Engineer: The target is a TlpA disulfide reductase family protein from an unclassified Chryseobacterium: MKLSEIIKKNKYTMLDFWASWCMPCRAEFPNQRKAYEQYHQKGFEIYAVSLDDTMKSWLKALEKENTPWYNLVDVKGMKGNSTNSYGVNSIPATFLITQNGTIIASGDELRGNGLRKILKNLFK

The starting design is a 75-residue minibinder: QKVTEEEIEEFVKILEELVENGYLLSVKMDGEDAEISVLPNPDAKILKELEEKFKEMSKVFDPKTKRKVIKKLAQ

The predicted pose of the binder on its target:
Amino acid sequence: MKLSEIIKKNKYTMLDFWASWCMPCRAEFPNQRKAYEQYHQKGFEIYAVSLDDTMKSWLKALEKENTPWYNLVDVKGMKGNSTNSYGVNSIPATFLITQNGTIIASGDELRGNGLRKILKNLFK
Amino acid sequence: QKVTEEEIEEFVKILEELVENGYLLSVKMDGEDAEISVLPNPDAKILKELEEKFKEMSKVFDPKTKRKVIKKLAQ
């Protein structure tokens, strides 16, 4: 399913650029799972784009991490259209996007407890 | 209907070829459920016949079979 369709179907969507080799990216997955469990049914979705250059590395990481949201791979990695469209030069890179396509939070704001704190205010 | 091992291997090869030609691969595994989809990048070499074959096979594969495909892709 395209990102634009997921954005329209949900109140808020987190776009997450990661890779199996990005330990800081994977270290955020427990925080993302907690937010997903609490807010997914209220209209929060996660759209995770891996920059791995092989499906094998990406899928092995997914088996370990248990990420029940949308997971994609762009095997072109940093050179692919996915990162170019969002101006991503390094990972982790995260964006919280409204139903209208507006980015309302990004990066460090979404790390640790930040994502859940923002979502708590948004779903009041 | 029971899906054969040969059909599973064919589906794996279709996905590998689509990704090799510029398609994004998408998976969603939530509990027992599993979804697999492909999306062409703007610069992808469009392979309509493989897209249609993917769609046809994907409709008859249950979530357990899709998880088996995903495991084979990870090998």

Where do they meet?

Analyst: The binder's first strand pairs with a target strand, through backbone hydrogen bonds from binder Leu25 and Val27 to target Val73 and Asn71. Beside it, a target helix offers Met55, Trp58, Leu59 and Leu62 as a hydrophobic surface. All structures and binding outcomes here are computed, with none measured experimentally.

Engineer: Every edit is to the binder. Val27 rests on target Trp58, and Ser37 hydrogen-bonds to the backbone of target Met1. What is the impact of Val27 to Ile with Ser37 to Asn?

Analyst: Predicted binding strength is about unchanged, so the start remains the running best. Ile27 keeps valine's contacts, probably because both are β-branched and suit a strand. Asn37 loses the hydrogen bond.

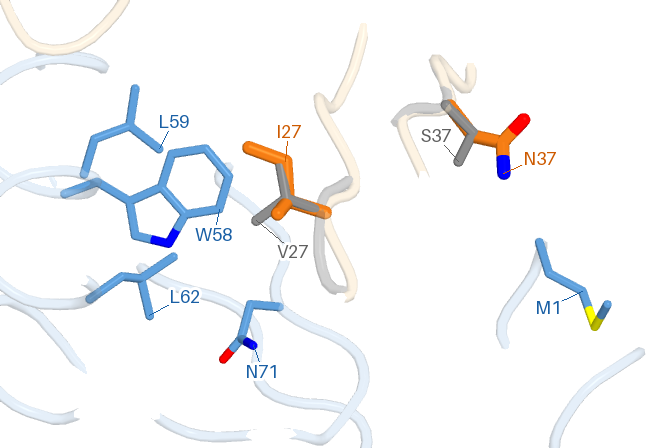
Val27 to Ile and Ser37 to Asn near target Met1, Trp58 and Asn71, with old side chains gray, new ones orange and target residues blue. Dashes in these pictures mark polar contacts in a single prediction; a bond that most other predictions lack is treated as absent in the text.

Engineer: Leu39 contacts target Met1 and Lys2, Ala44 has no stable partner, and Leu73 meets target Met55 and Leu59. How do Leu39 to Ile, Ala44 to Ser and Leu73 to Ala fare?

Analyst: The mutant is predicted to fare better and becomes the running best. Ile39 keeps both contacts, Ser44 stays free, and Ala73 only grazes the target helix. Binder Leu15 now reaches target Met55, binder Met29 reaches target Leu62, and binder Val19 trades target Met55 for Val73. A smaller residue at 73 may let the binder settle closer, though no edit is isolated.

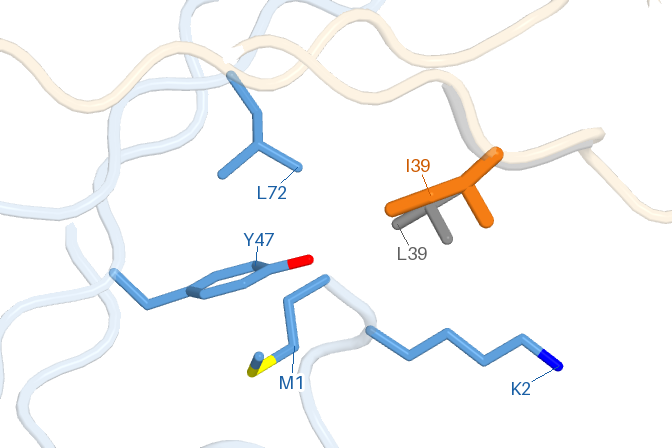
Leu39 to Ile beside target Met1, Lys2, Tyr47 and Leu72.

Engineer: Leu24 lies against target Leu72 and Asp74, and Pro42 against target Asn81. Are Leu24 to Val, Pro42 to Ala and Ala73 to Gly a gain or a loss?

Analyst: Seemingly a large loss, with no reliable binding arrangement predicted. All three side chains shrink, and removing proline while adding glycine may also loosen the backbone.

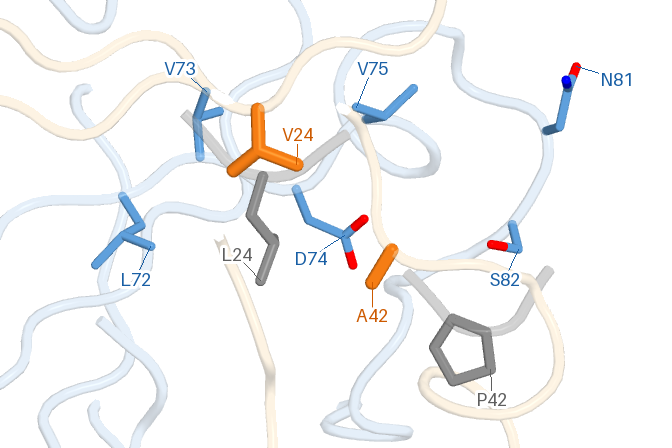
Leu24 to Val and Pro42 to Ala near target Leu72, Asp74 and Asn81.

Engineer: Leu25 sits on target Met55 and Trp58, and Lys28 along target Trp69 and Tyr70. Evaluate Leu25 to Phe with Lys28 to Asn.

Analyst: Predicted affinity falls sharply. Phe25 retains leucine's contacts, while Asn28 loses target Trp69. The ring may fit awkwardly, or asparagine may be too short to cover both aromatics.

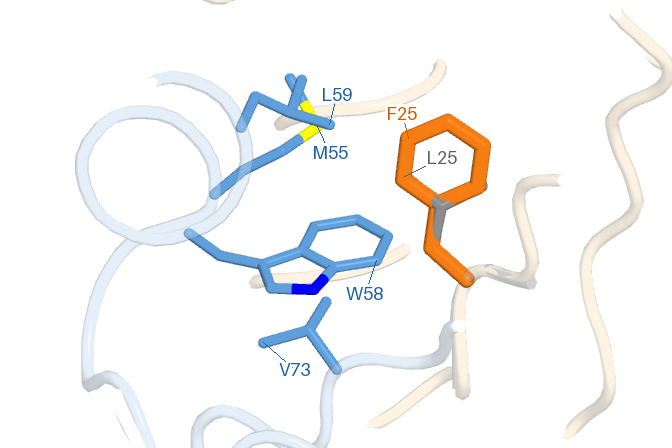
Leu25 to Phe beside target Met55, Trp58 and Val73.

Engineer: Met29 touches target Leu62, and Asn41 skims target Asp74 and Asn81. Would Met29 to Leu with Asn41 to Ser be a step backward?

Analyst: No, a predicted step forward, and both edits join the running best. Leu29 keeps target Leu62, while Ser41 makes no lasting contact. Binder Val27 adds target Leu62 and another hydrogen bond to target Asn71, and binder Lys28 forms a salt bridge with target Glu45. Leucine, less flexible than methionine, may seat the strand better, but the loop edit could also contribute.

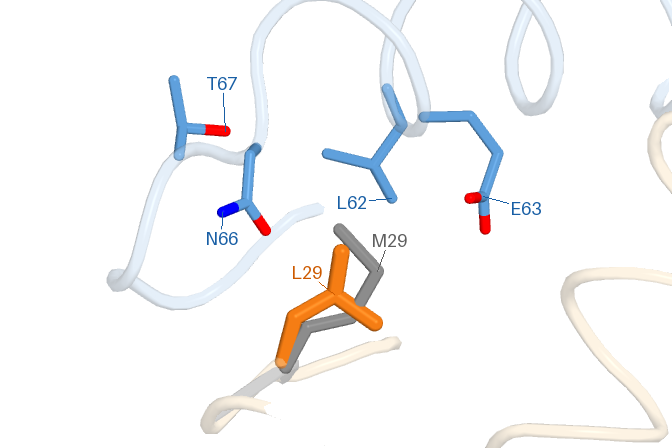
Met29 to Leu near target Leu62, Glu63, Asn66 and Thr67.

Engineer: Tyr23 brushes target Val73, and Ile70 leans on target Leu59. What is the impact of Tyr23 to Phe with Ile70 to Thr?

Analyst: Computed binding strength drops greatly, and no dependable complex emerges. Threonine probably covers the target leucine poorly, though the missing tyrosine hydroxyl could matter too.

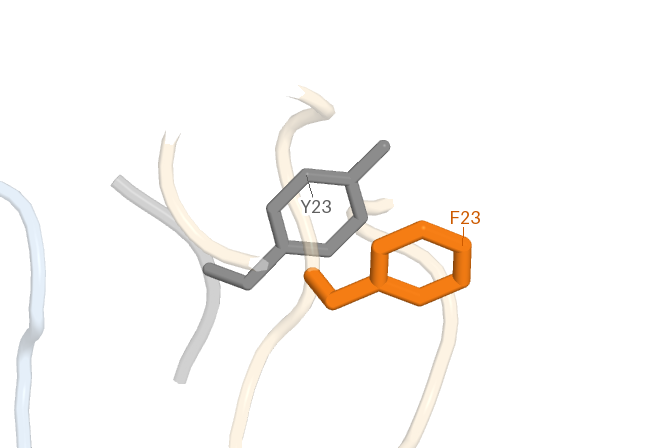
Tyr23 to Phe, with no target residue near enough to draw.

Engineer: Leu15 contacts target Met55, and Val27 spans target Trp58 and Leu62. How does Leu15 to Phe with Val27 to Leu fare?

Analyst: It fares far worse in the predictions. Phe15 keeps its contact, and Leu27 keeps the strand pairing but loses target Leu62 and the extra bond to target Asn71. Since isoleucine is tolerated earlier, β-branching may matter at 27.

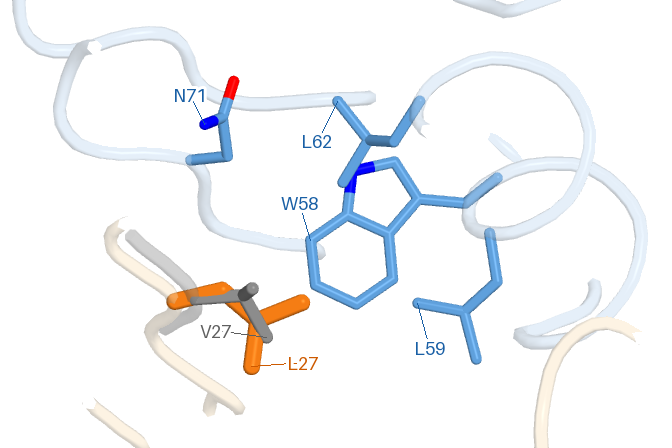
Val27 to Leu among target Trp58, Leu59, Leu62 and Asn71.

Engineer: Glu16 rests on target Met55, Lys28 on target Glu45, Trp69 and Tyr70, and Ile70 on target Leu59. Are Glu16 to Met, Lys28 to Arg and Ile70 to Asn a gain or a loss?

Analyst: Seemingly a heavy loss, with no trustworthy predicted placement. Arginine preserves the charge, so suspicion falls on another polar replacement at 70, without clearing the other edits.

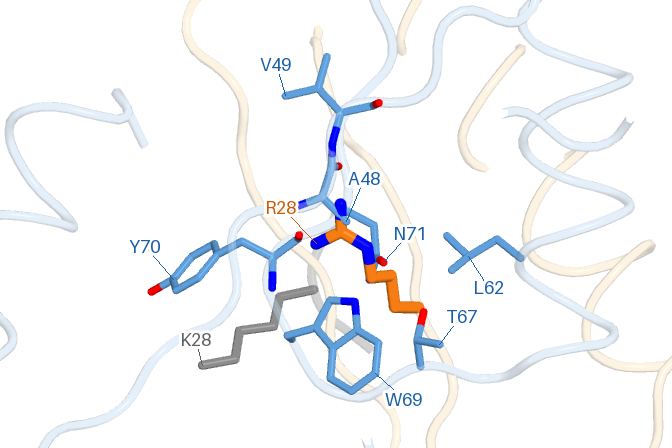
Lys28 to Arg, overlaid on the earlier design's pose, near target Trp69, Tyr70 and Asn71.

Engineer: Evaluate Leu15 to Glu, Lys28 to Tyr and Pro42 to Ser. On the target, the leucine meets Met55, the lysine Glu45 and the aromatic pair, and the proline Asn81.

Analyst: Expected affinity decreases steeply, and the binder's position becomes uncertain. Putting charge beside methionine, removing a salt bridge and relaxing a loop could each hurt.

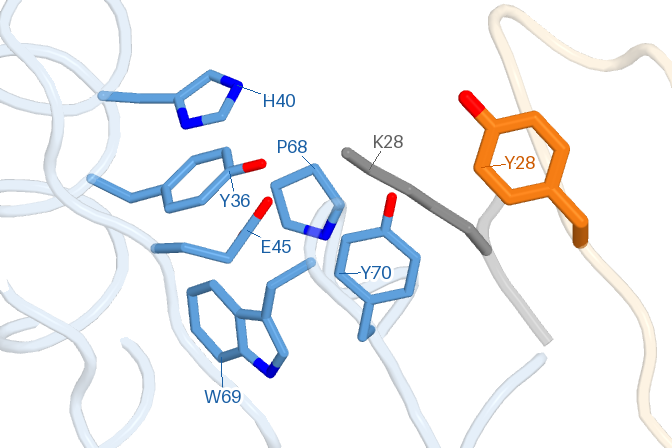
Lys28 to Tyr, overlaid on the earlier design's pose, near target Glu45, Trp69 and Tyr70.

Engineer: Ile39 covers target Met1 and Lys2, and the Gln75 backbone hydrogen-bonds to target Lys56. Would Ile39 to Met with Gln75 to Trp be a step backward?

Analyst: Yes, predicted binding worsens greatly. No credible complex remains, so there are no contacts to explain why.

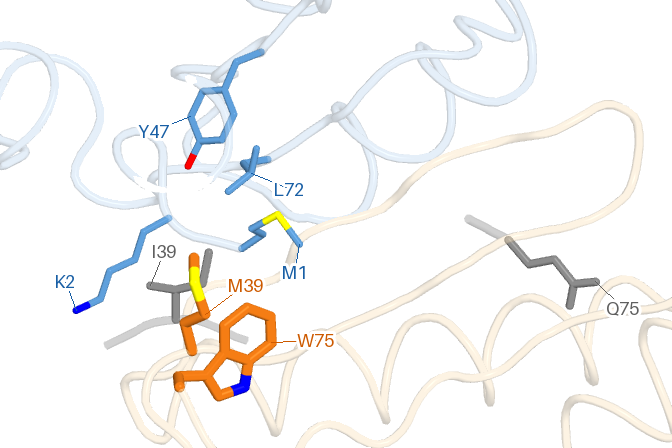
Ile39 to Met and Gln75 to Trp, with target Met1, Lys2, Tyr47 and Leu72.

Engineer: Val12 grazes target Met55, Ser26 lies on target Leu72, and Ile46 has no regular partner. Identify the impact of Val12 to Ile, Ser26 to Gly and Ile46 to Lys.

Analyst: Modelled binding strength is about the same, and the running best stands. Ile12 and Lys46 add no contacts, and Gly26 only skims the target. The salt bridge from binder Lys28 to target Glu45 disappears, suggesting it is dispensable here.

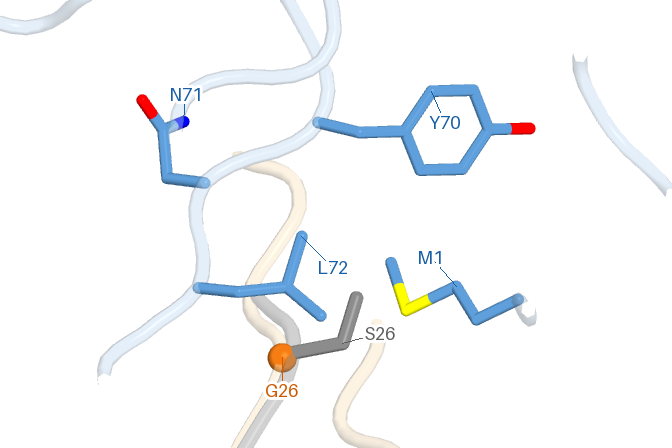
Ser26 to Gly near target Met1, Asn71 and Leu72.

Engineer: How does Val27 to Asn with Lys28 to Ile fare? The valine touches target Trp58 and Leu62, and the lysine target Glu45, Trp69 and Tyr70.

Analyst: It is predicted to fare much worse. Strand pairing survives, but binder positions 27 and 29 both lose target Leu62, and Ile28 retains only target Tyr70. Asparagine probably suits the hydrophobic patch poorly, while isoleucine lacks lysine's reach and charge.

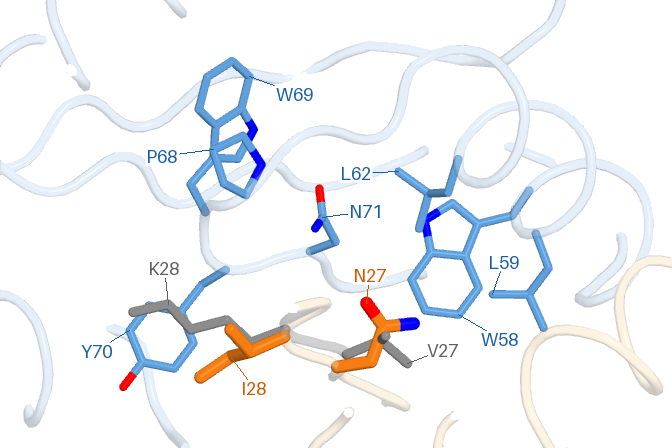
Val27 to Asn and Lys28 to Ile near target Trp58, Leu62, Trp69 and Tyr70.

Engineer: Lys68 has no persistent contact, and Ala73 lightly meets target Met55, Lys56 and Leu59. Is Lys68 to Arg with Ala73 to Leu a gain or a loss?

Analyst: Seemingly a large loss in predicted binding. Leu73 regains target Met55 and Leu59, but binder Leu15 leaves target Met55 and binder Val27 leaves target Leu62. That supports the idea that bulk at 73 props the surfaces apart, although Arg68 is not ruled out.

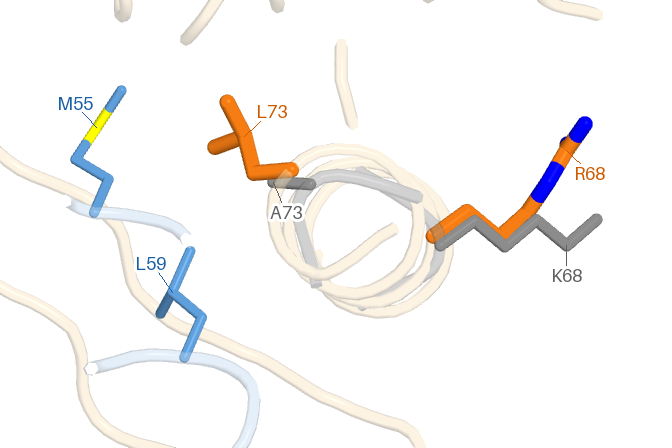
Ala73 to Leu and Lys68 to Arg, with target Met55 and Leu59.

Engineer: Leu25 covers target Met55 and Trp58, Lys28 engages target Glu45, Trp69 and Tyr70, and Arg67 forms a salt bridge with target Glu63. Evaluate Leu25 to Val, Lys28 to Gly and Arg67 to Gly.

Analyst: Computed affinity decreases greatly, with no convincing docked arrangement. Stripping these side chains probably costs packing and charge pairing, and the glycines may destabilize strand and helix.

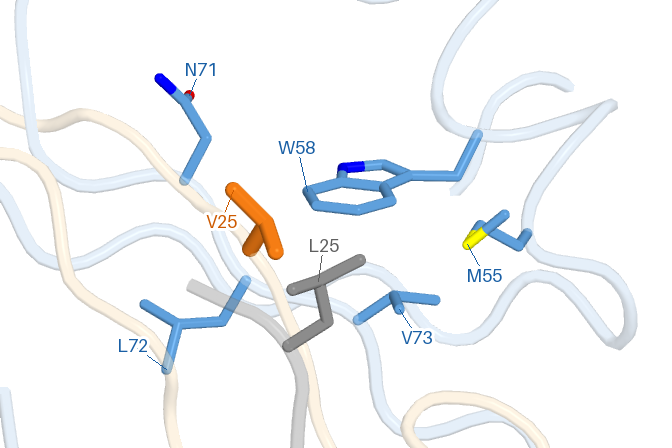
Leu25 to Val, overlaid on the earlier design's pose, near target Met55, Trp58 and Val73.

Engineer: Gly22 brushes target Lys76, and Leu29 contacts target Leu62. Asp43 touches target Lys76 and bonds to the backbone of target Asn81, but sits near the like charge of target Asp74. Would Gly22 to Glu, Leu29 to Thr and Asp43 to Thr be a step backward?

Analyst: Yes, predicted binding is far worse, and no placement is reliable. Any relief of repulsion may be outweighed by poorer hydrophobic cover at 29 or strain in a loop deprived of glycine.

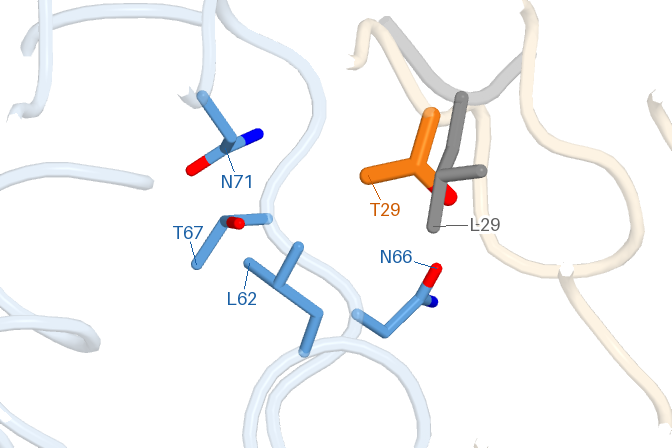
Leu29 to Thr near target Leu62, Asn66, Thr67 and Asn71.

Engineer: With Tyr23 just reaching target Val73, and Val27 on target Trp58 and Leu62, what is the impact of Tyr23 to Val and Val27 to Met?

Analyst: Expected binding strength falls a long way. Val23 stays marginal, Met27 trades target Leu62 for Leu59, and binder Leu25 loses target Met55. This again fits a preference for compact β-branching at 27, though losing the tyrosine may contribute.

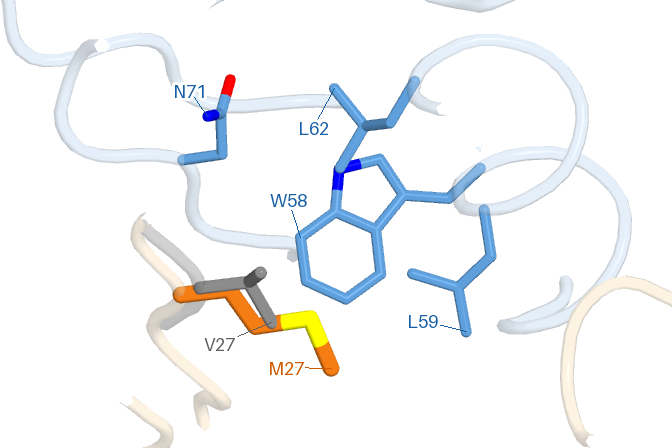
Val27 to Met among target Trp58, Leu59, Leu62 and Asn71.

Engineer: Glu20 skims target Val75, and Leu25 sits on target Met55 and Trp58. How does Glu20 to Asp with Leu25 to Ala fare?

Analyst: Far worse, by prediction, with no well-defined complex. The likelier cause is alanine, which is too small to fill leucine's place.

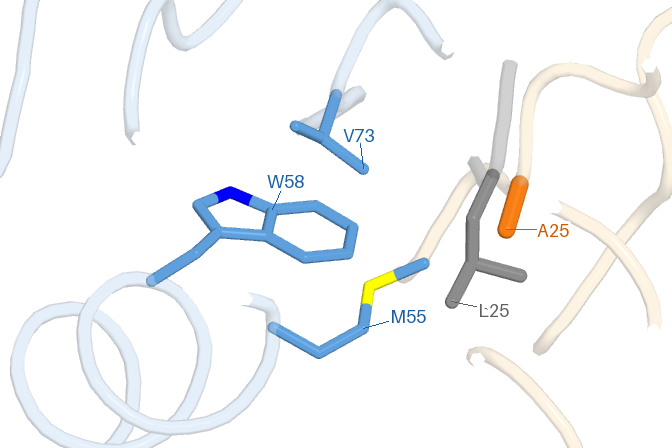
Leu25 to Ala beside target Met55, Trp58 and Val73.

Engineer: Ser26 touches target Leu72, and Arg67 pairs with target Glu63. Is Ser26 to Gly with Arg67 to Lys a gain or a loss?

Analyst: Seemingly a large predicted loss. Both new residues make only glancing contact, and binder Val27 loses its extra bond to target Asn71. Gly26 is tolerated earlier with different companions, so Lys67 is the stronger suspect, perhaps lacking arginine's reach and broad hydrogen-bonding tip.

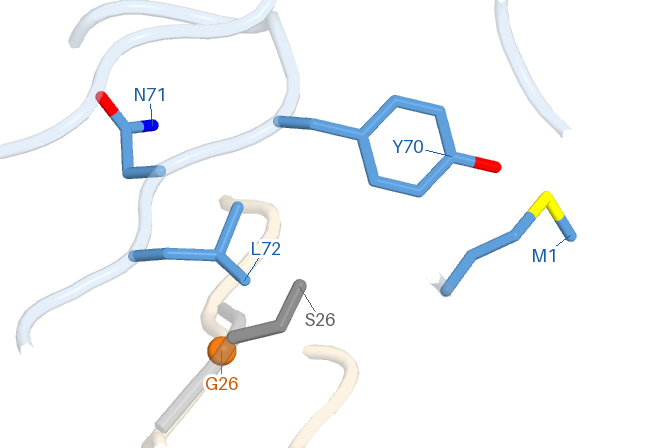
Ser26 to Gly beside target Tyr70, Asn71 and Leu72.

Engineer: Which design is best overall?

Analyst: The one carrying Met29 to Leu, Leu39 to Ile, Asn41 to Ser, Ala44 to Ser and Leu73 to Ala. It has a confidently modelled interface and is predicted to bind far better than the start: QKVTEEEIEEFVKILEELVENGYLLSVKLDGEDAEISVIPSPDSKILKELEEKFKEMSKVFDPKTKRKVIKKAAQ

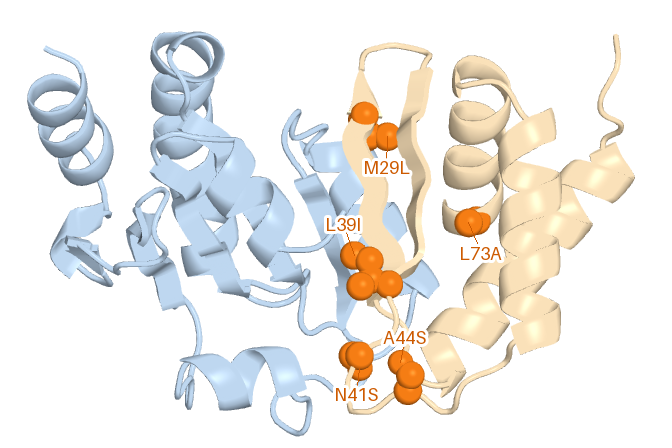
The whole final complex, with the target pale blue, the binder pale orange and side chains that differ from the start as orange spheres.

Engineer: What does this target want from a binder?

Analyst: The predictions favor a strand paired with target Asn71 and Val73, presenting Leu25, a compact β-branched residue at 27 and Leu29 to target Met55, Trp58 and Leu62. On the strand's other face, they favor Leu24 on target Leu72 and the long Lys28 across target Trp69 and Tyr70. In the binder's helices, they favor Leu15 on target Met55, hydrophobic Ile70 on target Leu59, Arg67 against target Glu63 and a small alanine at 73. Binder Ile39 and Pro42 cover target Met1 and Asn81 at the edges.

Because the edits come in groups, each preference is an inference. The predictions argue against shrinking or enlarging Leu25, putting leucine or methionine at 27, replacing Lys28 or Arg67, making 27, 29 or 70 polar, and restoring bulk at 73.